# Nanobody design against an alphaproteobacterial peroxiredoxin

Target, a peroxiredoxin from Alphaproteobacteria: MTANALVAELEKTTAIAMASGKPLAERLRMIADQVRELSPEFTDAVEAFVAKLARAEAGGQAPQVGEAMPNFVLPDQHARLVALDALLREGPAVIAFLRGHWCPYCRLATKAVVGIEPEARQLGASFIAITPDRRPFTSTFQKETGAGFPVLTDTDNGYALSLGLAVFLGEELIAALKDIGFDLAPSQGSNAWTLPIPATFVLDRDGVIVARHVDPDYRRRIEAEDVLAAISKAAQAAP

Starting nanobody, numbered sequentially along the chain: DVQLQASGGGSVQAGGSLRLSCVASQNIEGFKVLGWYRQVPGSQRERVALIRFGVIFYAGSVEGRFTISRDNAKNSIYLQMNNLKPEDSAVYYCRAVDRGDYWGQGTQVTVSS

Backbone model:
């Protein structure tokens, strides 16, 4: 199967999953199952990569519940700077680390969060996504998912790296990605082959982490209802 | 775990001053968030003063009158409250965040007109 044919089939499955009323975990499995069917070899490389990350406890050093989220200032899809401290003046915040616009898992997870945006706003919460993608890919991602919140560029994964979330993909997975015609450099402006581990942090209005989801298996993501429950907890008065 | 003991509250006339203290049970040099909050019965707890990664924030209602500070040698956080007003009356709580999120038990401030 050619790289173009593989991408076309995956986009069909993504569109079906995006339109589905099924739980996010089931929709993510639909994508993973399709990838396995289309390319068992690529799936083997992914499984080896995920196993390596799990053995290394990758992401385990990322900020923990009860710790303060480090500050950032990063450009959004319109090249406007967004500061964490400014978001926190408005209330609780949700920070999602995403691999990029090209990732169907990131698109599905973001679409699920879009579905709870109205309820989160009534609780005073702000959302942001952080990705190594540059413009215009951040704008493309926002439009495709319908996100009502900024998508920030983390140039060279600098912020993600400082948190212990950045991972090098390794030569085996890089070779598998190149074999299917995939290249990170156009979207990131770098040949580093580095991605953030997908992660979600829910912060109270002082930037203290109330909930986190950090999973080295990038095919798994936090459910939107768990994000909303964490926002409710973050919005309550301290004990 | 870290224990925080707040003290220094009391009754004072409007225009007066009080200094609140919060003593931690361990070293506070590495704490990323240090703060003072206040609560009036029936209301939500409000942020009064905050040090977050070295940057200081004050609520608009206390800016210019209150000063947050720390003394690492005494494992203490302070709130100097000058030119007190009746609307400053509340229970004041300290907060400290490092590897955990810790709160003091509170100290009452009452400002009479």
């Amino acid at each position: 199967m050619t790289a173009n044919a593989l991408v076309a089939e995956l986009e069909k499955t993504t569109a079906i999953a995006m339109a589905s009323g099924k739980p996010l975990a089931e929709r993510l499995r639909m994508i993973a199952d399709q990838v396995r069917e289309l390319s068992p070899e690529f799936t083997d490389a992914v499984e080896a990569f995920v196993a390596k990350l799990a053995r290394a406890e990758a992401g385990g050093q990322a900020p923990q519940v009860g710790e303060a989220m480090p500050n950032f200032v990063l450009p959004d899809q319109h090249a406007r700077l967004v500061a964490l401290d400014a978001l926190l003046r408005e209330g609780p915040a949700v920070i999602a680390f995403l691999r990029g616009h090209w990732c169907p898992y990131c698109r599905l997870a973001t679409k699920a969060v879009v579905g709870i945006e109205p309820e989160a706003r009534q609780l005073g919460a702000s959302f942001i996504a952080i990705t190594p993608d540059r413009r215009p890919f951040t704008s493309t991602f926002q439009k495709e998912t319908g996100a009502g919140f900024p998508v920030l560029t983390d140039t060279d994964n600098g912020y993600a790296l400082s948190l212990g979330l950045a991972v090098f993909l390794g030569e085996e997975l890089i070779a598998a990605l190149k074999d299917i015609g995939f290249d990170l450099a156009p979207s990131q402006g770098s040949n580093a082959w580095t991605l953030p581990i997908p992660a979600t942090f829910v912060l109270d209005r002082d930037g203290v982490i109330v909930a986190r989801h950090v999973d080295p298996d990038y095919r798994r993501r936090i459910e939107a209802e768990d994000v909303l429950a964490a926002i409710s907890k973050a919005a309550q008065a301290a004990p | 775990d870290v224990q925080l003991q707040a003290s220094g509250g009391g009754s004072v006339q409007a225009g007066g001053s009080l200094r609140l203290s919060c003593v931690a049970s361990q070293n506070i040099e590495g704490f990323k968030v240090l703060g003072w909050y206040r609560q009036v019965p029936g209301s939500q707890r409000e942020r009064v003063a905050l040090i977050r990664f070295g940057v200081i924030f004050y609520a608009g209602s206390v800016e210019g009158r209150f000063t947050i500070s720390r003394d690492n040698a005494k494992n203490s956080i302070y709130l100097q409250m000058n030119n007190l007003k009746p609307e400053d009356s509340a229970v004041y709580y300290c907060r400290a965040v490092d590897r955990g999120d810790y709160w003091g038990q509170g100290t009452q401030v009452t400002v009479s007109s």

All structures here are computational predictions, and the effects come from scoring their interfaces rather than from measurement.

## CDR2 and the target's Ala68–Asn71 loop

Trial 1, R52I+R99K, is predicted to be damaging. In the starting design, which is the first template, CDR2 Arg52 forms a salt bridge with target Asp85 and hydrogen-bonds to target Asn71 and the backbones of Met69 and Asp206. CDR3 Arg99 only grazes the target. The variant cannot be placed reliably. Isoleucine's inability to replace those polar bonds is the likely cause, although the substitutions are not tested separately.

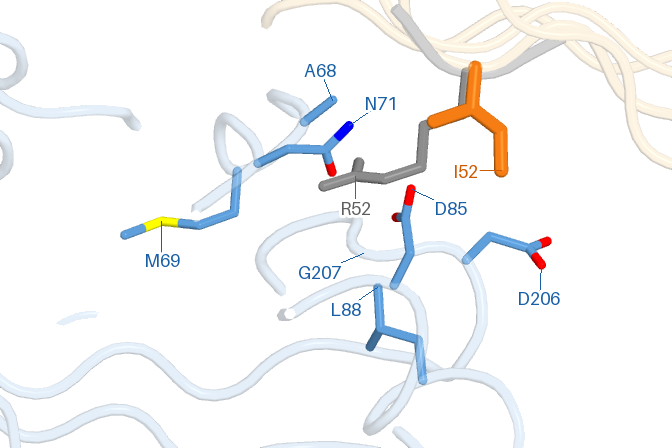
R52I on the template's pose near target Met69, Asn71, Asp85 and Asp206, with the old side chain gray, the new one orange and target residues blue. Only one of the repeated predictions is pictured each time, with dashes for its possible hydrogen bonds; the text counts only contacts that most of the models share.

In trial 2, V55G makes predicted binding weaker. CDR2 Val55 has no consistent contact with the target, yet the glycine variant has no dependable docked position. The contacts do not explain this.

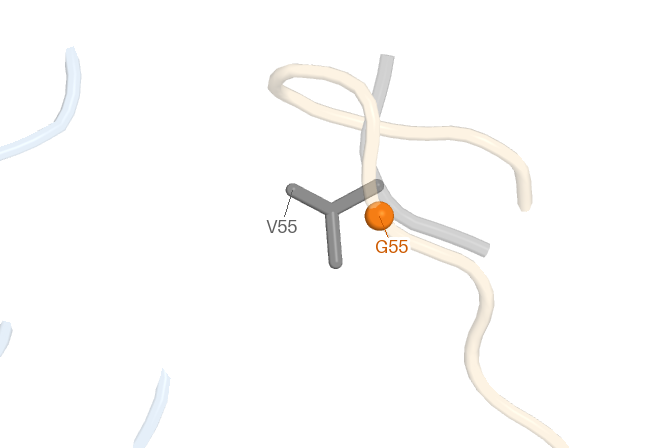
V55G, with no target residue close enough to draw.

Trial 3 combines L50Q+G100E and is predicted to be damaging. The binder's Leu50 rests against target Asp206, while Gly100 skims target Gly66. The model settles on no clear arrangement for the variant. Glutamine may pack less well than leucine, or the added glutamate may be unwelcome near an acidic surface.

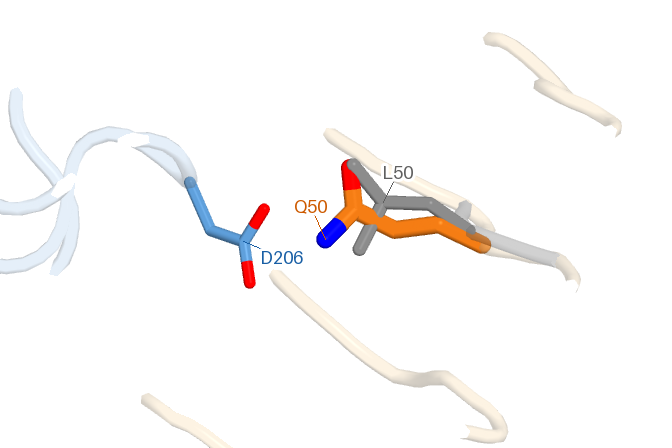
L50Q overlaid on the template's pose beside target Asp206.

With F53P in trial 4, predicted binding is weaker. The binder's Phe53 lies across target Ala68, Met69 and Pro70. Proline removes that aromatic surface and restricts the backbone, which this template apparently cannot accommodate, and the binding geometry becomes uncertain.

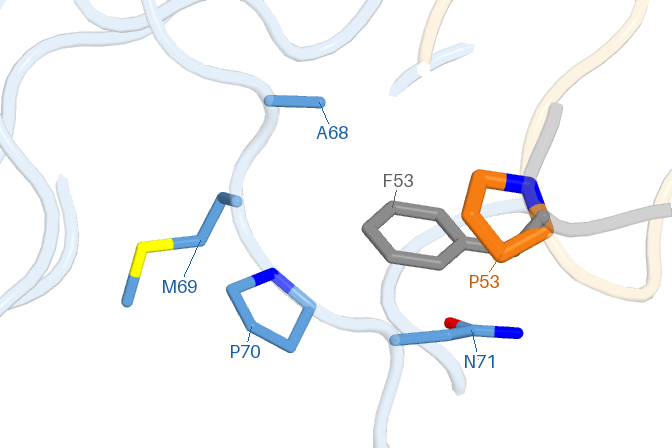
F53P beside target Ala68, Met69, Pro70 and Asn71.

Trial 5, F53W+R99Y, is also predicted to be damaging. Tryptophan puts a larger ring where Phe53 meets the target loop, and tyrosine removes the charge of the binder's Arg99, near target Gly66 and Glu67. No convincing complex emerges, and either substitution could be responsible.

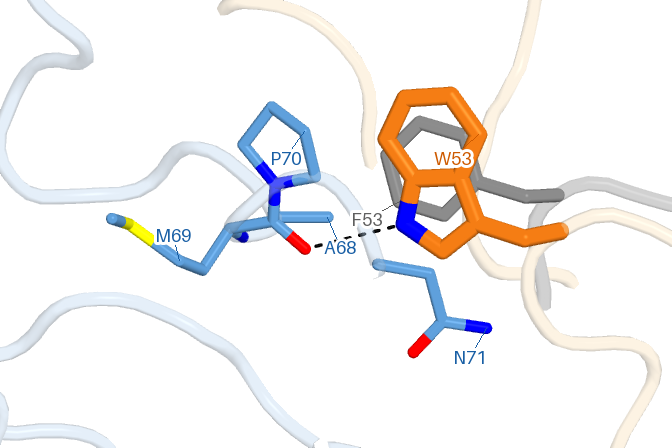
F53W beside the target loop from Ala68 to Asn71.

Trial 6 brings together K32Q+F53P+V55G+D98Q, and predicted binding is much stronger. CDR1 Gln32 packs against target Ala68, which lysine only brushed. Pro53 gives up the phenylalanine's packing and sits lightly by target Asn71 and Asp85, while Gly55 comes just within reach of target Asp85 and Arg89. Gln98 remains peripheral but removes a negative charge near target Glu67.

Elsewhere, the backbone of the binder's Gly54 gains a hydrogen bond to target Asp85, and Arg52 now packs against that aspartate. Arg52 loses its bond to target Asn71, and the binder's Arg95 loses target Asp204 and Val208. Since F53P and V55G each fare worse alone, the gain seems to depend on the combination, perhaps through a reshaped CDR2 turn. This variant becomes the template.

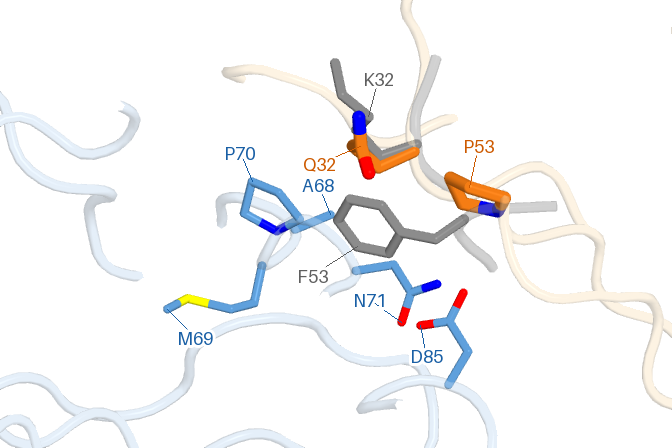
F53P and K32Q near target Ala68 to Asn71 and Asp85, with the old binder overlaid on the new pose.

In trial 7, F31M+P53F+G55S+Q98N weakens predicted binding. Phe53 regains its packing on target Ala68, Met69 and Pro70, and Ser55 just reaches target Asp85. Neither Met31 nor Asn98 engages the target consistently. Binder Gln32 gains a hydrogen bond to the backbone of target Ala68, and Arg95 recovers its salt bridge to target Asp204. However, Gly54's bond to target Asp85 and Arg52's packing there disappear, and these losses may outweigh the recovered contacts.

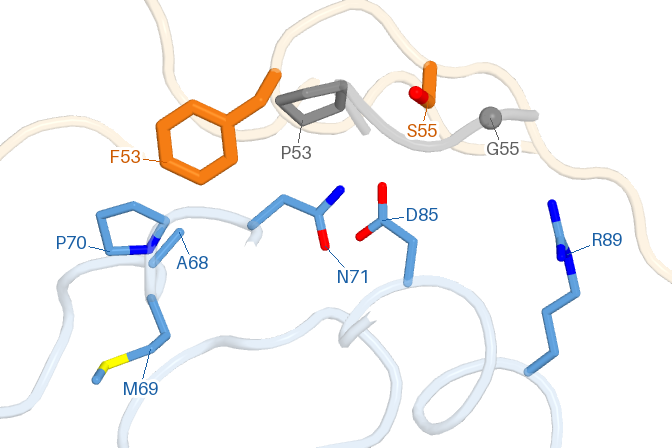
P53F and G55S with target Ala68 to Asn71, Asp85 and Arg89.

Trial 8 tests P53F alone, which is predicted to be severely damaging. Pro53 makes only light contact with target Asn71 and Asp85, yet restoring phenylalanine leaves the complex without a trustworthy model. Proline's value in this template probably lies in the shape it gives CDR2. The preferred residue at this position evidently depends on the rest of the binder.

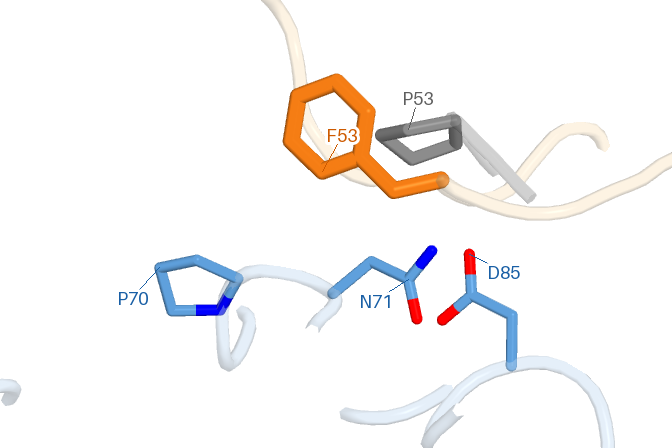
P53F overlaid on the template's pose near target Pro70, Asn71 and Asp85.

## CDR2 and the target helix around Asp85

For trial 9, F57L, predicted binding is stronger. The binder's Phe57 packs against target Arg89, whereas leucine reaches both Arg89 and Asp85. The smaller, branched side chain may fit this helix face better than a flat ring.

The binder's Arg47 also gains a hydrogen bond to the backbone of target Leu88, and Gln32 packs against target Glu67 and bonds to the Ala68 backbone. Gly54's bond to target Asp85 and Arg52's packing there are lost, so neither appears essential. Leu57 is carried forward in the template.

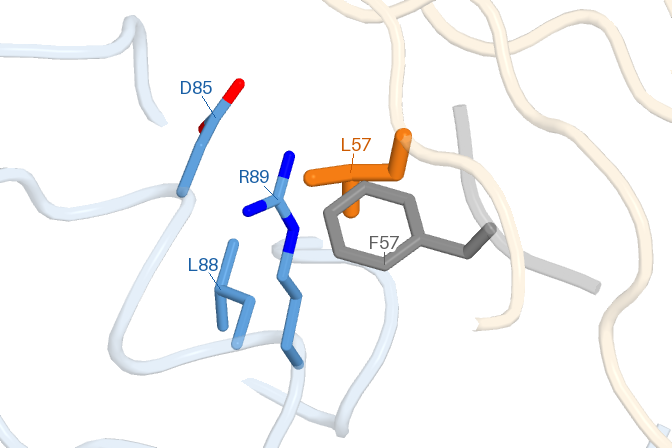
F57L against target Asp85, Leu88 and Arg89.

## CDR1 and the surface near target Ala68

Trial 10, V33L, makes predicted binding much weaker. The binder's Val33 sits loosely among target Ala68, Asp206 and Val208, and the longer leucine presses against Asp206. Binder Arg47 loses its hydrogen bonds to the backbones of target Leu88 and Arg205, and Gln32 no longer packs on target Ala68. In this context, the extra bulk may shift the binder out of register.

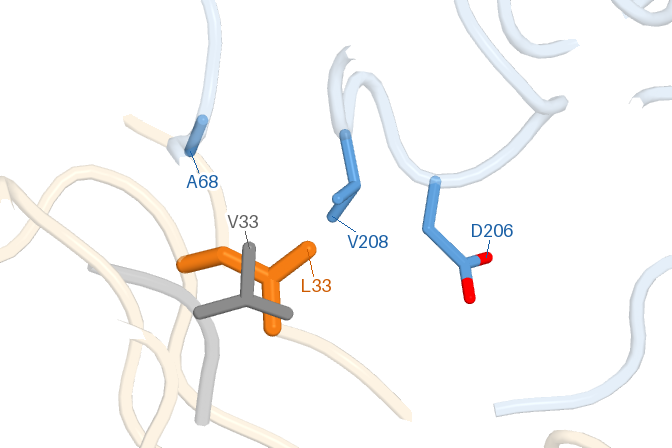
V33L among target Ala68, Asp206 and Val208.

E29F+L34T, in trial 11, is predicted to be tolerated, with essentially no change. Neither CDR1 position holds a steady contact before or after substitution. The binder's Tyr37 stops packing against target Asp206, at no evident cost. The template stays as it is.

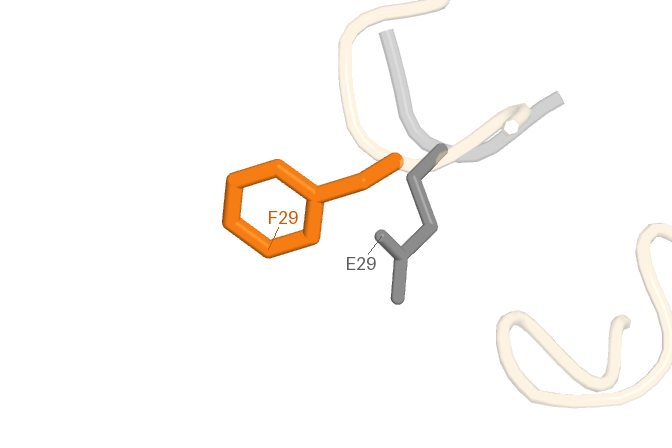
E29F, with no target residue within drawing distance.

Trial 12 isolates E29F, and predicted binding is again about the same. Both glutamate and phenylalanine stay clear of the target, which probably explains why such different side chains are interchangeable. Gln32's packing on target Ala68 lapses, and the substitution is not kept.

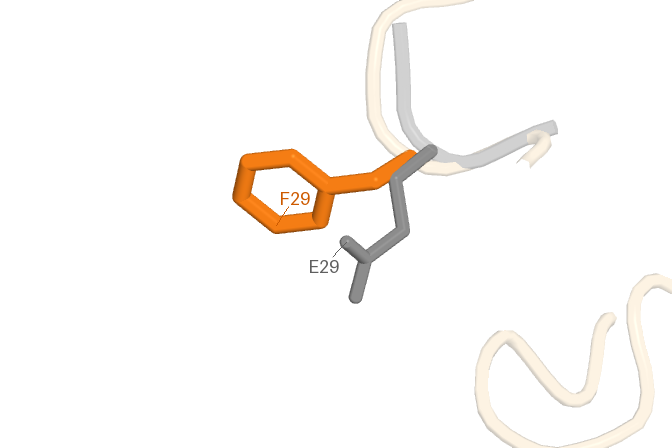
E29F as a single substitution, with no target residue near enough to show.

In trial 13, V33L+G100K is predicted to be advantageous. This time Leu33 packs against target Ala68 rather than Asp206. Gln32 gives up its own packing on Ala68, but the binder's Arg47 keeps its bonds to the target backbone.

This variant differs from that of trial 10 only by Lys100, so the lysine is what makes Leu33 acceptable in the model. Like the glycine it replaces, it has no steady target contact, leaving the mechanism unexplained. An effect on CDR3 shape or a longer-range attraction to the acidic surface is possible. Both substitutions enter the template.

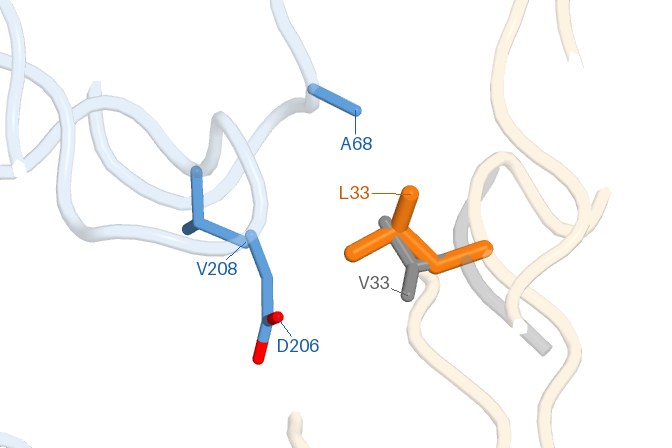
V33L shown with target Ala68, Asp206 and Val208.

## The CDR2 turn and target Asn71

Trial 14, G55T+K100G, leaves predicted binding much weaker. Thr55 packs against target Asp85, which glycine only approached, but the backbones of the binder's Pro53 and Gly54 lose their hydrogen bonds to target Asn71. A branched residue may distort the turn. However, removing Lys100 also recreates the Leu33 and Gly100 pairing that fares poorly in trial 10, so threonine cannot be assigned the blame.

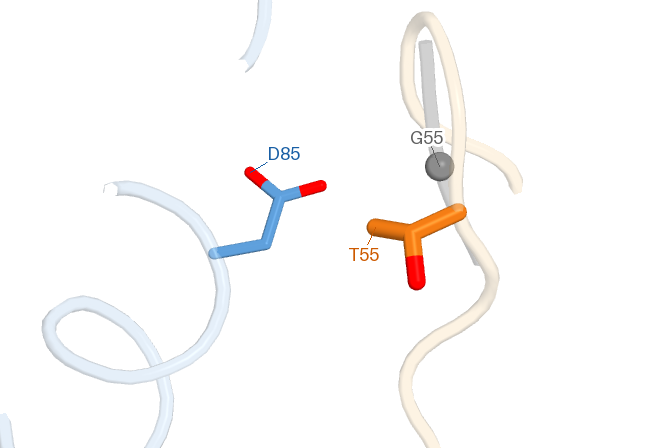
G55T beside target Asp85.

G54A, in trial 15, is predicted to be strongly damaging. The backbone of the binder's Gly54 hydrogen-bonds to target Asn71, whereas alanine loses that bond and makes only glancing contact with Asn71 and Asp85. The turn probably needs a conformation, or a closeness of approach, that even a methyl group hinders.

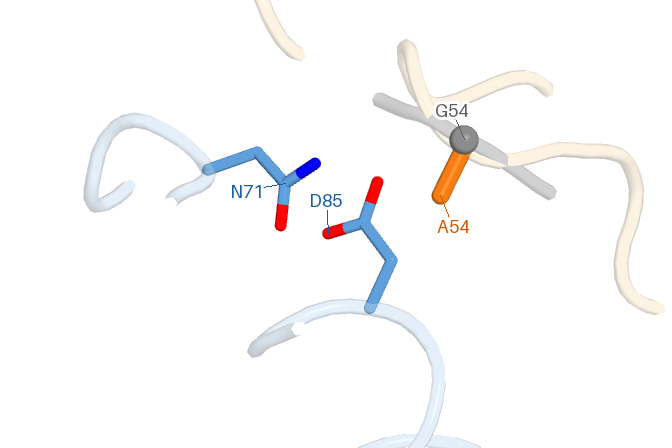
G54A near target Asn71 and Asp85, with the old binder overlaid on the new pose.

## The complex and what the target asks of a binder

The best design is that of trial 13, carrying K32Q+V33L+F53P+V55G+F57L+D98Q+G100K. Its interface is modelled with confidence, and its predicted binding is much stronger than that of the starting design.

Final sequence: DVQLQASGGGSVQAGGSLRLSCVASQNIEGFQLLGWYRQVPGSQRERVALIRPGGILYAGSVEGRFTISRDNAKNSIYLQMNNLKPEDSAVYYCRAVQRKDYWGQGTQVTVSS

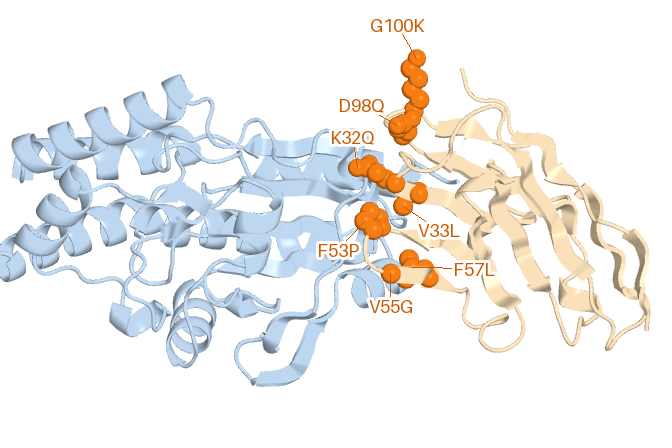
The whole final complex, with the target pale blue, the binder pale orange and side chains that differ from the start as orange spheres.

The predictions favor a binder that meets the target's acidic residues with arginines. Binder Arg47 and Arg95 form salt bridges with target Asp206, supported by a hydrogen bond from Tyr37 and packing from Leu50. Arg52 pairs with target Asp85 and bonds to the backbones of Met69 and Asp206, while Arg99 pairs with target Glu67. At the edge, framework Tyr37, Arg45 and Trp103 pack against target Pro239. None of these positions is tested alone, so their roles rest mainly on the modelled contacts.

In CDR2, the predictions favor a compact Pro53–Gly54–Gly55 turn whose backbone bonds to target Asn71, with Leu57 against the Asp85 helix. In CDR1, they favor Gln32 bonding to the backbone of target Ala68 and Leu33 packing on that residue, provided Lys100 is present. Binder positions 29 and 34 appear permissive.

The predictions argue against adding a side chain at binder position 54, restoring phenylalanine to the remodelled turn, or swapping Arg52 for a hydrophobic residue, though that last substitution is seen only in a pair. They also warn against judging substitutions only one at a time: Pro53, Gly55 and Leu33 are each predicted to be damaging when introduced alone, yet all belong to the best design.